# Editing a minibinder against UPF0102 protein MACH26_07440

The target is UPF0102 protein MACH26_07440 from Planctobacterium marinum.

Target sequence: MISGMKARLNGIWAEKKARSYLIKQGLTFVSANYHCRWGEIDLIFKEQEQWVFVEVKSKLNRNFGDAEASYTKSKQQKLHKAIMFWLAQKQMNAELTSFRIDLLAINDKQISWHKNVY

Starting binder sequence: NERLKKYYRQRILKLRLAIQAAFYYIRVYKREKKEGKGDSKELSEKIKELRKSLKELKERKKFYFKLLKALGEDVEKEEKEQEKEEEEEEEAQ

A model of the two together, with the target as the first chain:
Amino acid sequence: MISGMKARLNGIWAEKKARSYLIKQGLTFVSANYHCRWGEIDLIFKEQEQWVFVEVKSKLNRNFGDAEASYTKSKQQKLHKAIMFWLAQKQMNAELTSFRIDLLAINDKQISWHKNVY
Amino acid sequence: NERLKKYYRQRILKLRLAIQAAFYYIRVYKREKKEGKGDSKELSEKIKELRKSLKELKERKKFYFKLLKALGEDVEKEEKEQEKEEEEEEEAQ
């Protein structure tokens, strides 16, 4: 019970930290927590003409590499589907819209920002 | 050629997802128009833009299937099945 609540709070903390970090890096915040039937997008930013879809991974441990290594192809495909639905909802053609996917892996000590991962 | 085949297949998958998303929102906005929800003129424009996108996405997907065939892949059945799905979705609209 307490561990489940702690994990949920760590997820909220990680998302807030990721958002603040990316704003400081010069990205323009657009939206958070987009949901559709087939998937979700944690954070959406704009950098000049390019949309930046951000996946936030949080692990409560000292091993930053474990958070990055746990990302799977199944999660990648679900994220791509959610992005396609987000773009369509905005009447944007995916073949004519410049976008990228970034991964932020966060623990209590470090942020690791991996650009254009898919 | 295996790397190129994999790339073209990934492009086709992403285009298929984009086509599915376009059909979904066309259906949503047509339903909203029929139910009198929101601005009918704005919904018509959204549908028009999605139909334009849909045409472009289908043509691009055909292009990647053509590239796979040029590399010797036997994809005729897969392509025809996807075209049939798209035709059925258009008729249901």

Every structure and binding outcome here is computed from a model rather than measured.

## Mutant 1: p.Lys14Met + p.Tyr25Trp

On binder helix 1, Lys14 rests against target His80 and Met84, and Tyr25 against target Phe85, Ala88 and Gln89. The variant is predicted to enhance affinity over the starting design, and both edits carry forward.

Met14 keeps the same partners. Trp25 covers target Ala88 and Gln89 and hydrogen-bonds to the Phe85 backbone. A larger ring with an NH donor may suit this patch, though either edit could explain the gain.

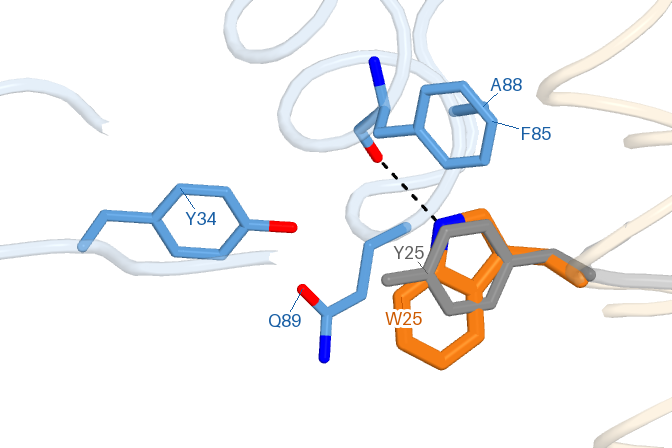
Binder p.Tyr25Trp near target Phe85, Ala88 and Gln89, with the old side chain gray, the new one orange and target residues blue. Here and below, any dashes link polar atoms that lie close in one sampled model; some don't hold up in repeat predictions, and the text doesn't count them.

## Mutant 2: p.Met14Trp + p.Ala21Met

Binder Met14 touches target His80 and Met84, while Ala21, two turns along, meets target Met84 and Phe85. This variant is modelled as a far weaker binder than the best design so far and is dropped.

Neither new side chain can be placed reliably. Crowding around target Met84 is plausible, but there are no dependable contacts to confirm it.

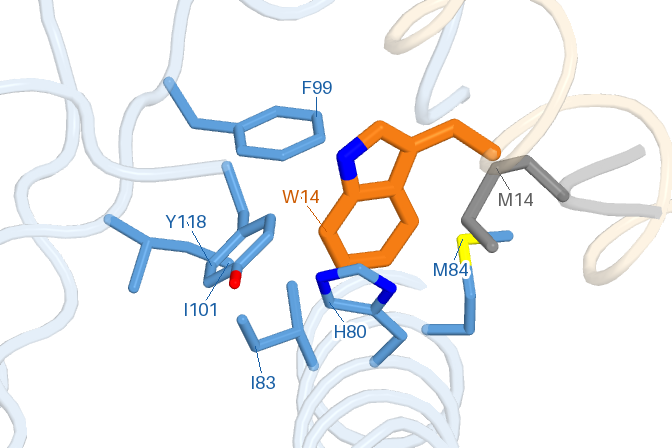
Binder p.Met14Trp with target residues including His80, Ile83 and Met84.

## Mutant 3: p.Met14Phe + p.Tyr29His

Binder Met14 lies against target His80 and Met84. Farther along helix 1, Tyr29 hydrogen-bonds to target Gln91 and the Gln89 backbone. The edits leave the predicted stability of the complex about unchanged and are not kept.

Phe14 retains both partners. His29 loses both bonds and only grazes target Gln91, which gains hydrogen bonds to binder Glu49 and the Lys46 backbone. These changes may offset each other.

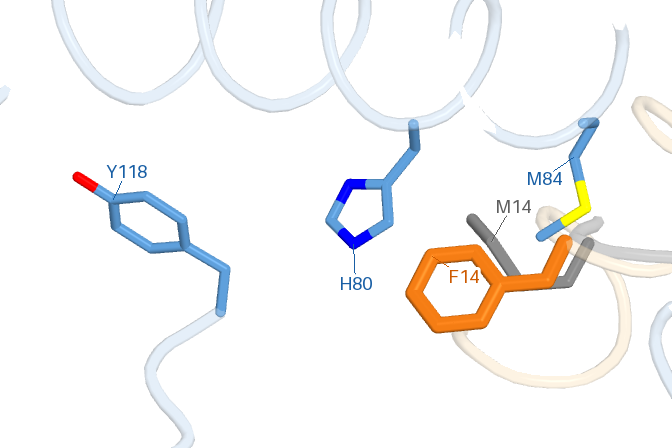
Binder p.Met14Phe beside target His80, Met84 and Tyr118.

## Mutant 4: p.Tyr29Phe

This edit removes the hydroxyl from binder Tyr29, a hydrogen-bond partner of target Gln91 and the Gln89 backbone. It is predicted to be affinity-enhancing and carries forward.

Phe29 only brushes the two glutamines, so the contacts do not explain the gain. Possibly the tyrosine's bonds fail to repay the cost of taking polar groups out of water.

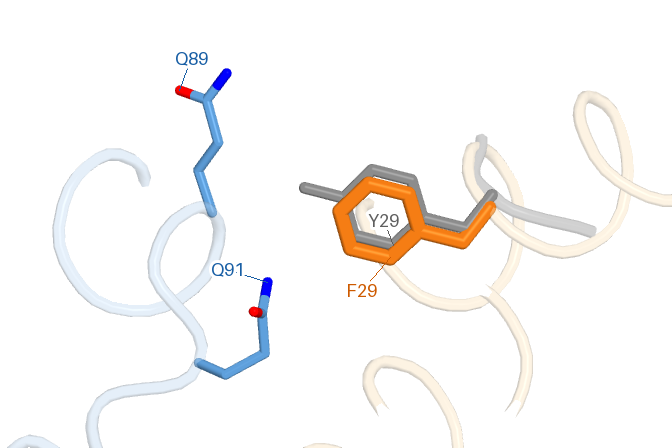
Binder p.Tyr29Phe beside target Gln89 and Gln91.

## Mutant 5: p.Ala18Met

Ala18, on binder helix 1, sets its methyl against target Met84. The p.Ala18Met variant is computed to bind more weakly than the best design so far, so alanine stays.

Met18 reaches target Ala88, Asn93 and Ala94 as well as Met84. However, binder Met14 trades target His80 for Glu95, binder Leu17 also loses His80, and binder Ala21 loses Met84. The added bulk probably disturbs the seating of the helix.

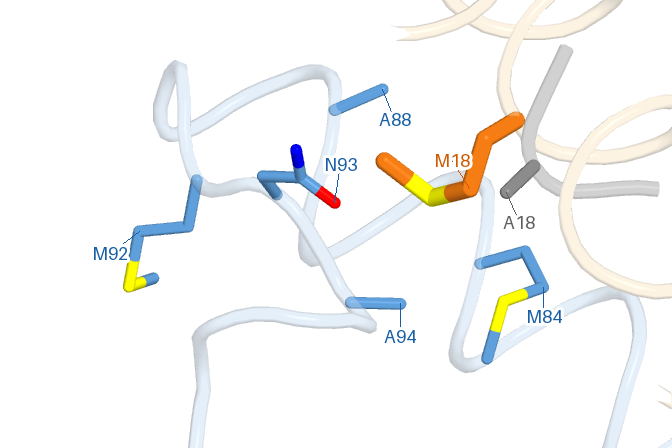
Binder p.Ala18Met among target Met84, Ala88, Met92, Asn93 and Ala94.

## Mutant 6: p.Leu50Ala

Leu50, on binder helix 2, nestles against target Ala88 and Gln91. Shortening it is predicted to destabilize the complex greatly, and leucine is retained.

Ala50 hardly reaches target Gln91 and misses Ala88, while binder Glu49 also loses its contact with Gln91. Leucine likely fills a space that a methyl leaves empty.

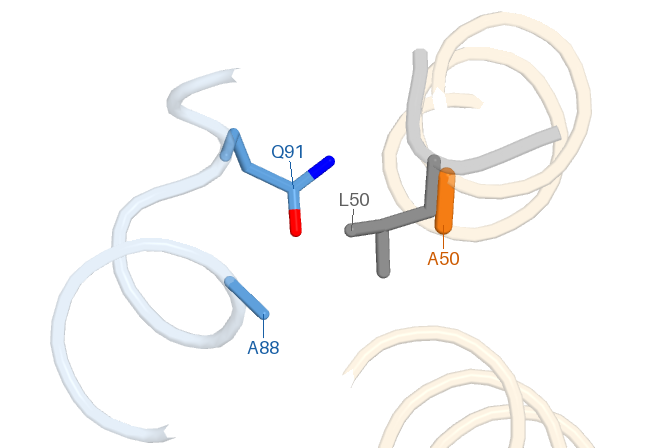
Binder p.Leu50Ala opposite target Ala88 and Gln91.

## Mutant 7: p.Leu17Phe + p.Leu57Asn

Binder Leu17, on helix 1, contacts target His80, Lys81 and Met84, and Leu57, on helix 2, contacts target Glu95. The variant is expected to roughly preserve affinity and is not adopted.

Phe17 keeps the same partners, while Asn57 only skims target Asn93 and Glu95. Binder Leu13 gains target Gln77, but binder Met14, Ala18 and Ala21 all lose target Met84. Gains and losses may cancel.

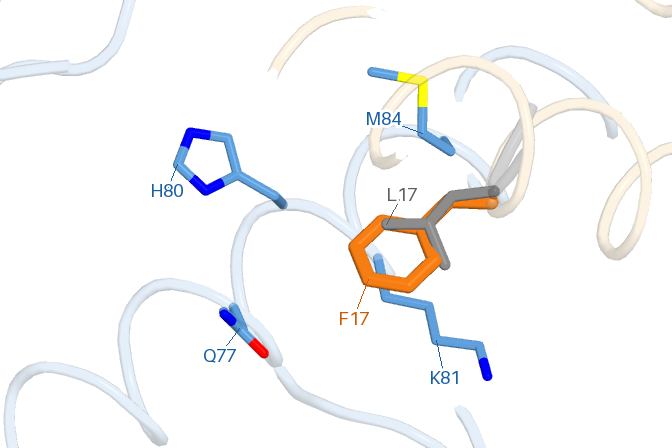
Binder p.Leu17Phe near target Gln77, His80, Lys81 and Met84.

## Mutant 8: p.Leu57Gln

Binder Leu57, which leans on target Glu95, is now edited alone. In predicted binding, this variant is about level with the best design so far, and leucine stays.

Gln57 instead lies against target Asn93 and hydrogen-bonds to it. The exchange looks even, suggesting that this position accepts polar as well as nonpolar side chains.

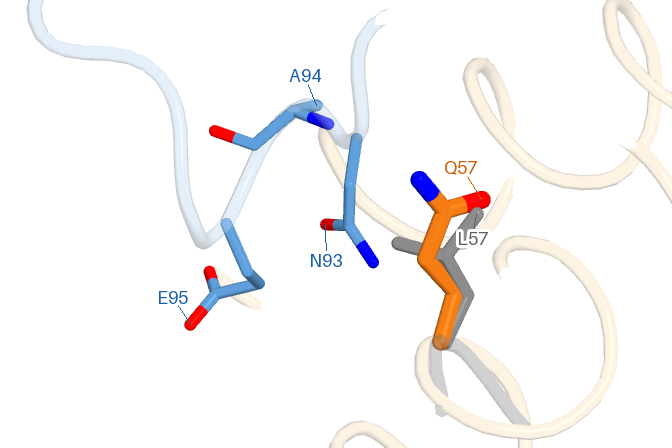
Binder p.Leu57Gln alongside target Asn93, Ala94 and Glu95.

## Mutant 9: p.Leu17Phe + p.Ser53Asn

Binder Leu17 meets target His80, Lys81 and Met84, while Ser53, on helix 2, touches the target loop at Asn93. Together the edits stabilize the modelled complex, and both carry forward.

Phe17 holds the same three partners, and binder Leu13 again gains target Gln77. Asn53 keeps target Asn93 and adds a hydrogen bond to the Gln91 backbone, probably helped by its longer reach. Phe17 brings no net gain in mutant 7, which hints at a role for Asn53, but neither edit is tested alone.

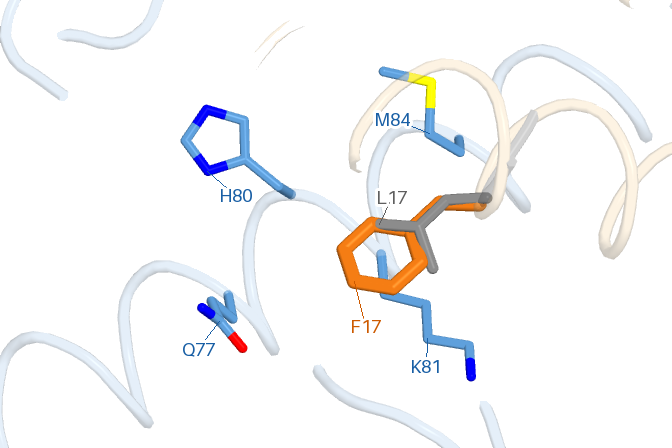
Binder p.Leu17Phe facing target Gln77, His80, Lys81 and Met84.

## Mutant 10: p.Met14Lys + p.Ala92Leu

Binder Met14 touches target His80 and Met84, whereas Ala92, on binder helix 3, has no lasting target contact. The variant is computed to be roughly affinity-preserving and is set aside.

Lys14 touches only target His80, and Leu92 remains without a steady partner. Restoring lysine apparently costs little, which suggests that Trp25 is the more useful edit in mutant 1.

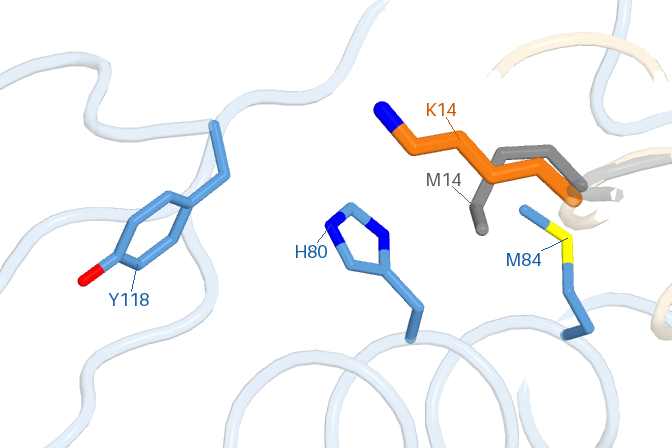
Binder p.Met14Lys near target His80, Met84 and Tyr118.

## Mutant 11: p.Gln20Val + p.Trp25Ser

On binder helix 1, Gln20 hydrogen-bonds to target Lys81, and Trp25 covers target Ala88 and Gln89 while bonding to the Phe85 backbone. This variant is predicted to be a weaker binder than the best design so far and is dropped.

Val20 just grazes target Phe85, Ser25 keeps only target Ala88, and binder Leu13 leaves target Gln77. Losing two hydrogen bonds and a broad ring probably accounts for the decline, though each edit's share is unknown.

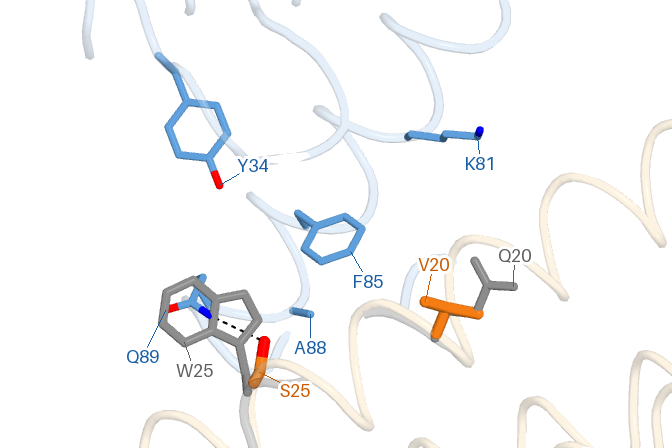
Binder p.Gln20Val + p.Trp25Ser with target Tyr34, Lys81, Phe85, Ala88 and Gln89.

## Mutant 12: p.Glu49Lys + p.Arg60Val

On binder helix 2, Glu49 rests on target Gln91, and Arg60 lies against target Glu95, forming a salt bridge. The edits leave the modelled complex about as stable as before and are not kept.

Lys49 and Val60 each touch the same partner, but the salt bridge is gone. Neither original charge seems essential, unless the two edits compensate for each other.

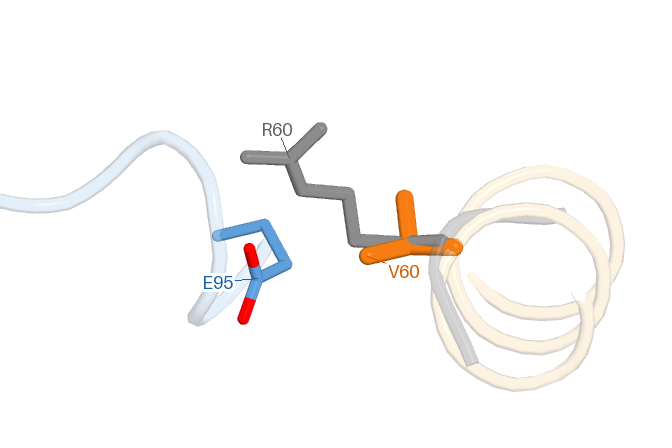
Binder p.Arg60Val next to target Glu95.

## Mutant 13: p.Arg11Tyr + p.Leu50His

Binder Arg11, on helix 1, forms a salt bridge with target Glu95, and binder Leu50 sits against target Ala88 and Gln91. The variant is predicted to lower affinity and is discarded.

Tyr11 touches and hydrogen-bonds to target Glu95. His50 keeps both partners and bonds to target Gln91 and the Ala88 backbone. Nearby hydrogen bonds rearrange, with binder Asn53 switching from the target Gln91 backbone to Asn93, and binder Met14 loses target His80. Burying a polar ring, losing the salt bridge, or both may outweigh the new bonds.

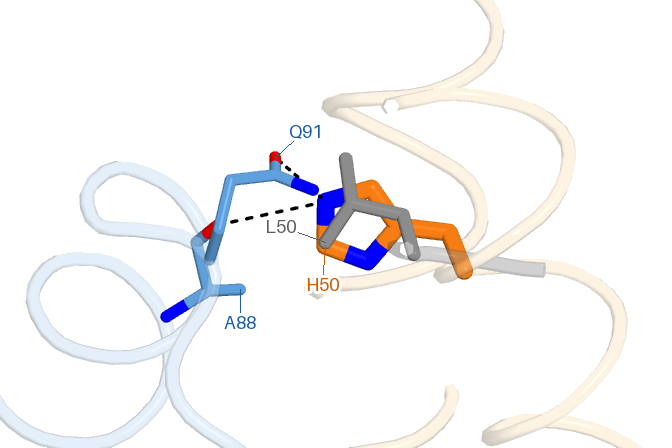
Binder p.Leu50His beside target Ala88 and Gln91.

## Mutant 14: p.Phe17Tyr + p.Glu49Lys

Binder Phe17 spans target His80, Lys81 and Met84, and binder Glu49 meets target Gln91. This variant is computed to bind much like the best design so far, which stays in place.

Both new residues keep those partners. Position 17 seems to have room for a hydroxyl, and charge reversal at 49 again appears tolerated.

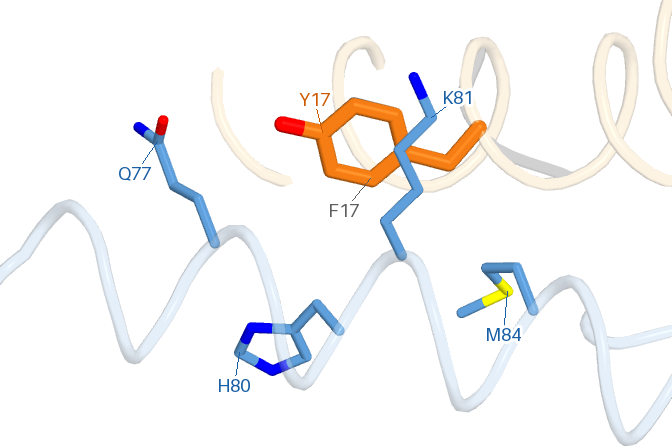
Binder p.Phe17Tyr with target Gln77, His80, Lys81 and Met84.

## Mutant 15: p.Ala18Leu

Binder Ala18, in contact with target Met84, takes a branched side chain. The edit strongly destabilizes the predicted complex, and alanine stays.

Like methionine here, Leu18 adds target Ala88, Asn93 and Ala94. Binder Tyr64 also gains a hydrogen bond to target Glu95. Yet binder Ala21 loses target Met84, and target Asn93 loses its packing with binder Asn53 and its bond to binder Glu56. Both larger residues likely act as wedges.

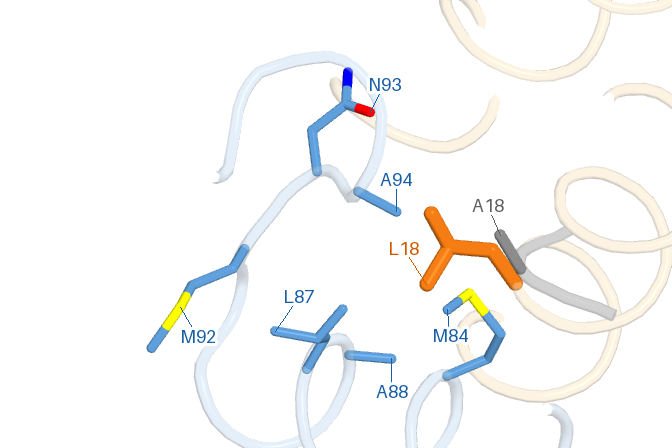
Binder p.Ala18Leu among target residues including Met84, Ala88, Asn93 and Ala94.

## Mutant 16: p.Glu49Leu

Binder Glu49, lying against target Gln91, becomes nonpolar. The computed stability of the complex is essentially unchanged, and glutamate is kept.

Leu49 makes the same contact. Glutamate, lysine and leucine all do so, suggesting that it depends on side-chain carbons more than on charge.

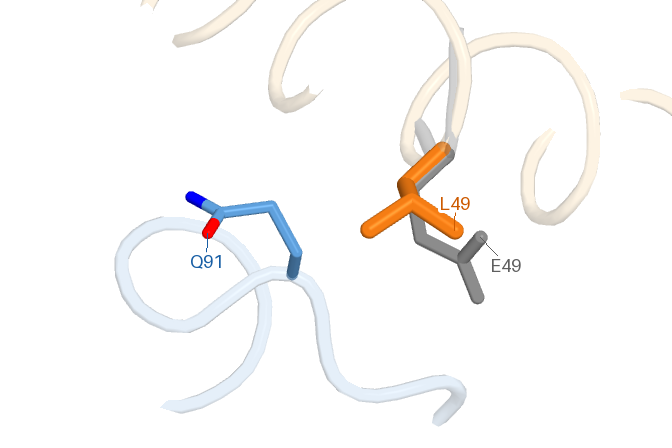
Binder p.Glu49Leu next to target Gln91.

## The resulting design

The overall best is mutant 9, carrying p.Lys14Met + p.Leu17Phe + p.Tyr25Trp + p.Tyr29Phe + p.Ser53Asn. It is predicted to bind far better than the starting design, and its interface is modelled with confidence.

Final binder sequence: NERLKKYYRQRILMLRFAIQAAFYWIRVFKREKKEGKGDSKELSEKIKELRKNLKELKERKKFYFKLLKALGEDVEKEEKEQEKEEEEEEEAQ

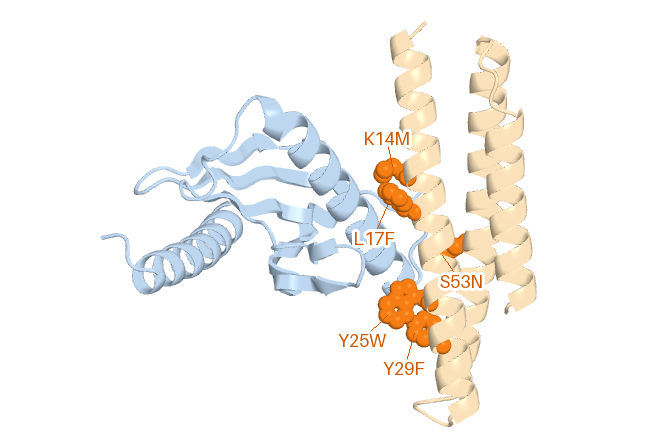
The final complex, with the target pale blue, the binder pale orange and side chains that differ from the start as orange spheres.

## What this target wants from a binder

The predictions favor a largely nonpolar face on binder helix 1, laid along the target helix from His80 to Gln89. Small residues belong near target Met84: alanine at binder position 18 and, less certainly, at 21. Aromatic rings surround them in the best design, with binder Phe17 over target His80 and Lys81, binder Tyr24 (never edited) against target Trp38 and Phe85, and binder Trp25 bonding to the target backbone. At binder position 29, phenylalanine is preferred to tyrosine.

On binder helix 2, the models favor hydrophobic Leu50 against target Ala88 and Gln91. Binder Asn53, favored together with Phe17, bonds to the backbone of the target loop. Binder positions 49, 57 and 60 appear permissive, and position 14 accepts methionine, phenylalanine or lysine.

The predictions argue most clearly against enlarging binder Ala18 or trimming Leu50. They also disfavor pairing Trp14 with Met21, stripping Gln20 and Trp25 together, and replacing Arg11 and Leu50 with polar rings. Extra contacts and hydrogen bonds appear to be a poor trade when they disturb the existing fit.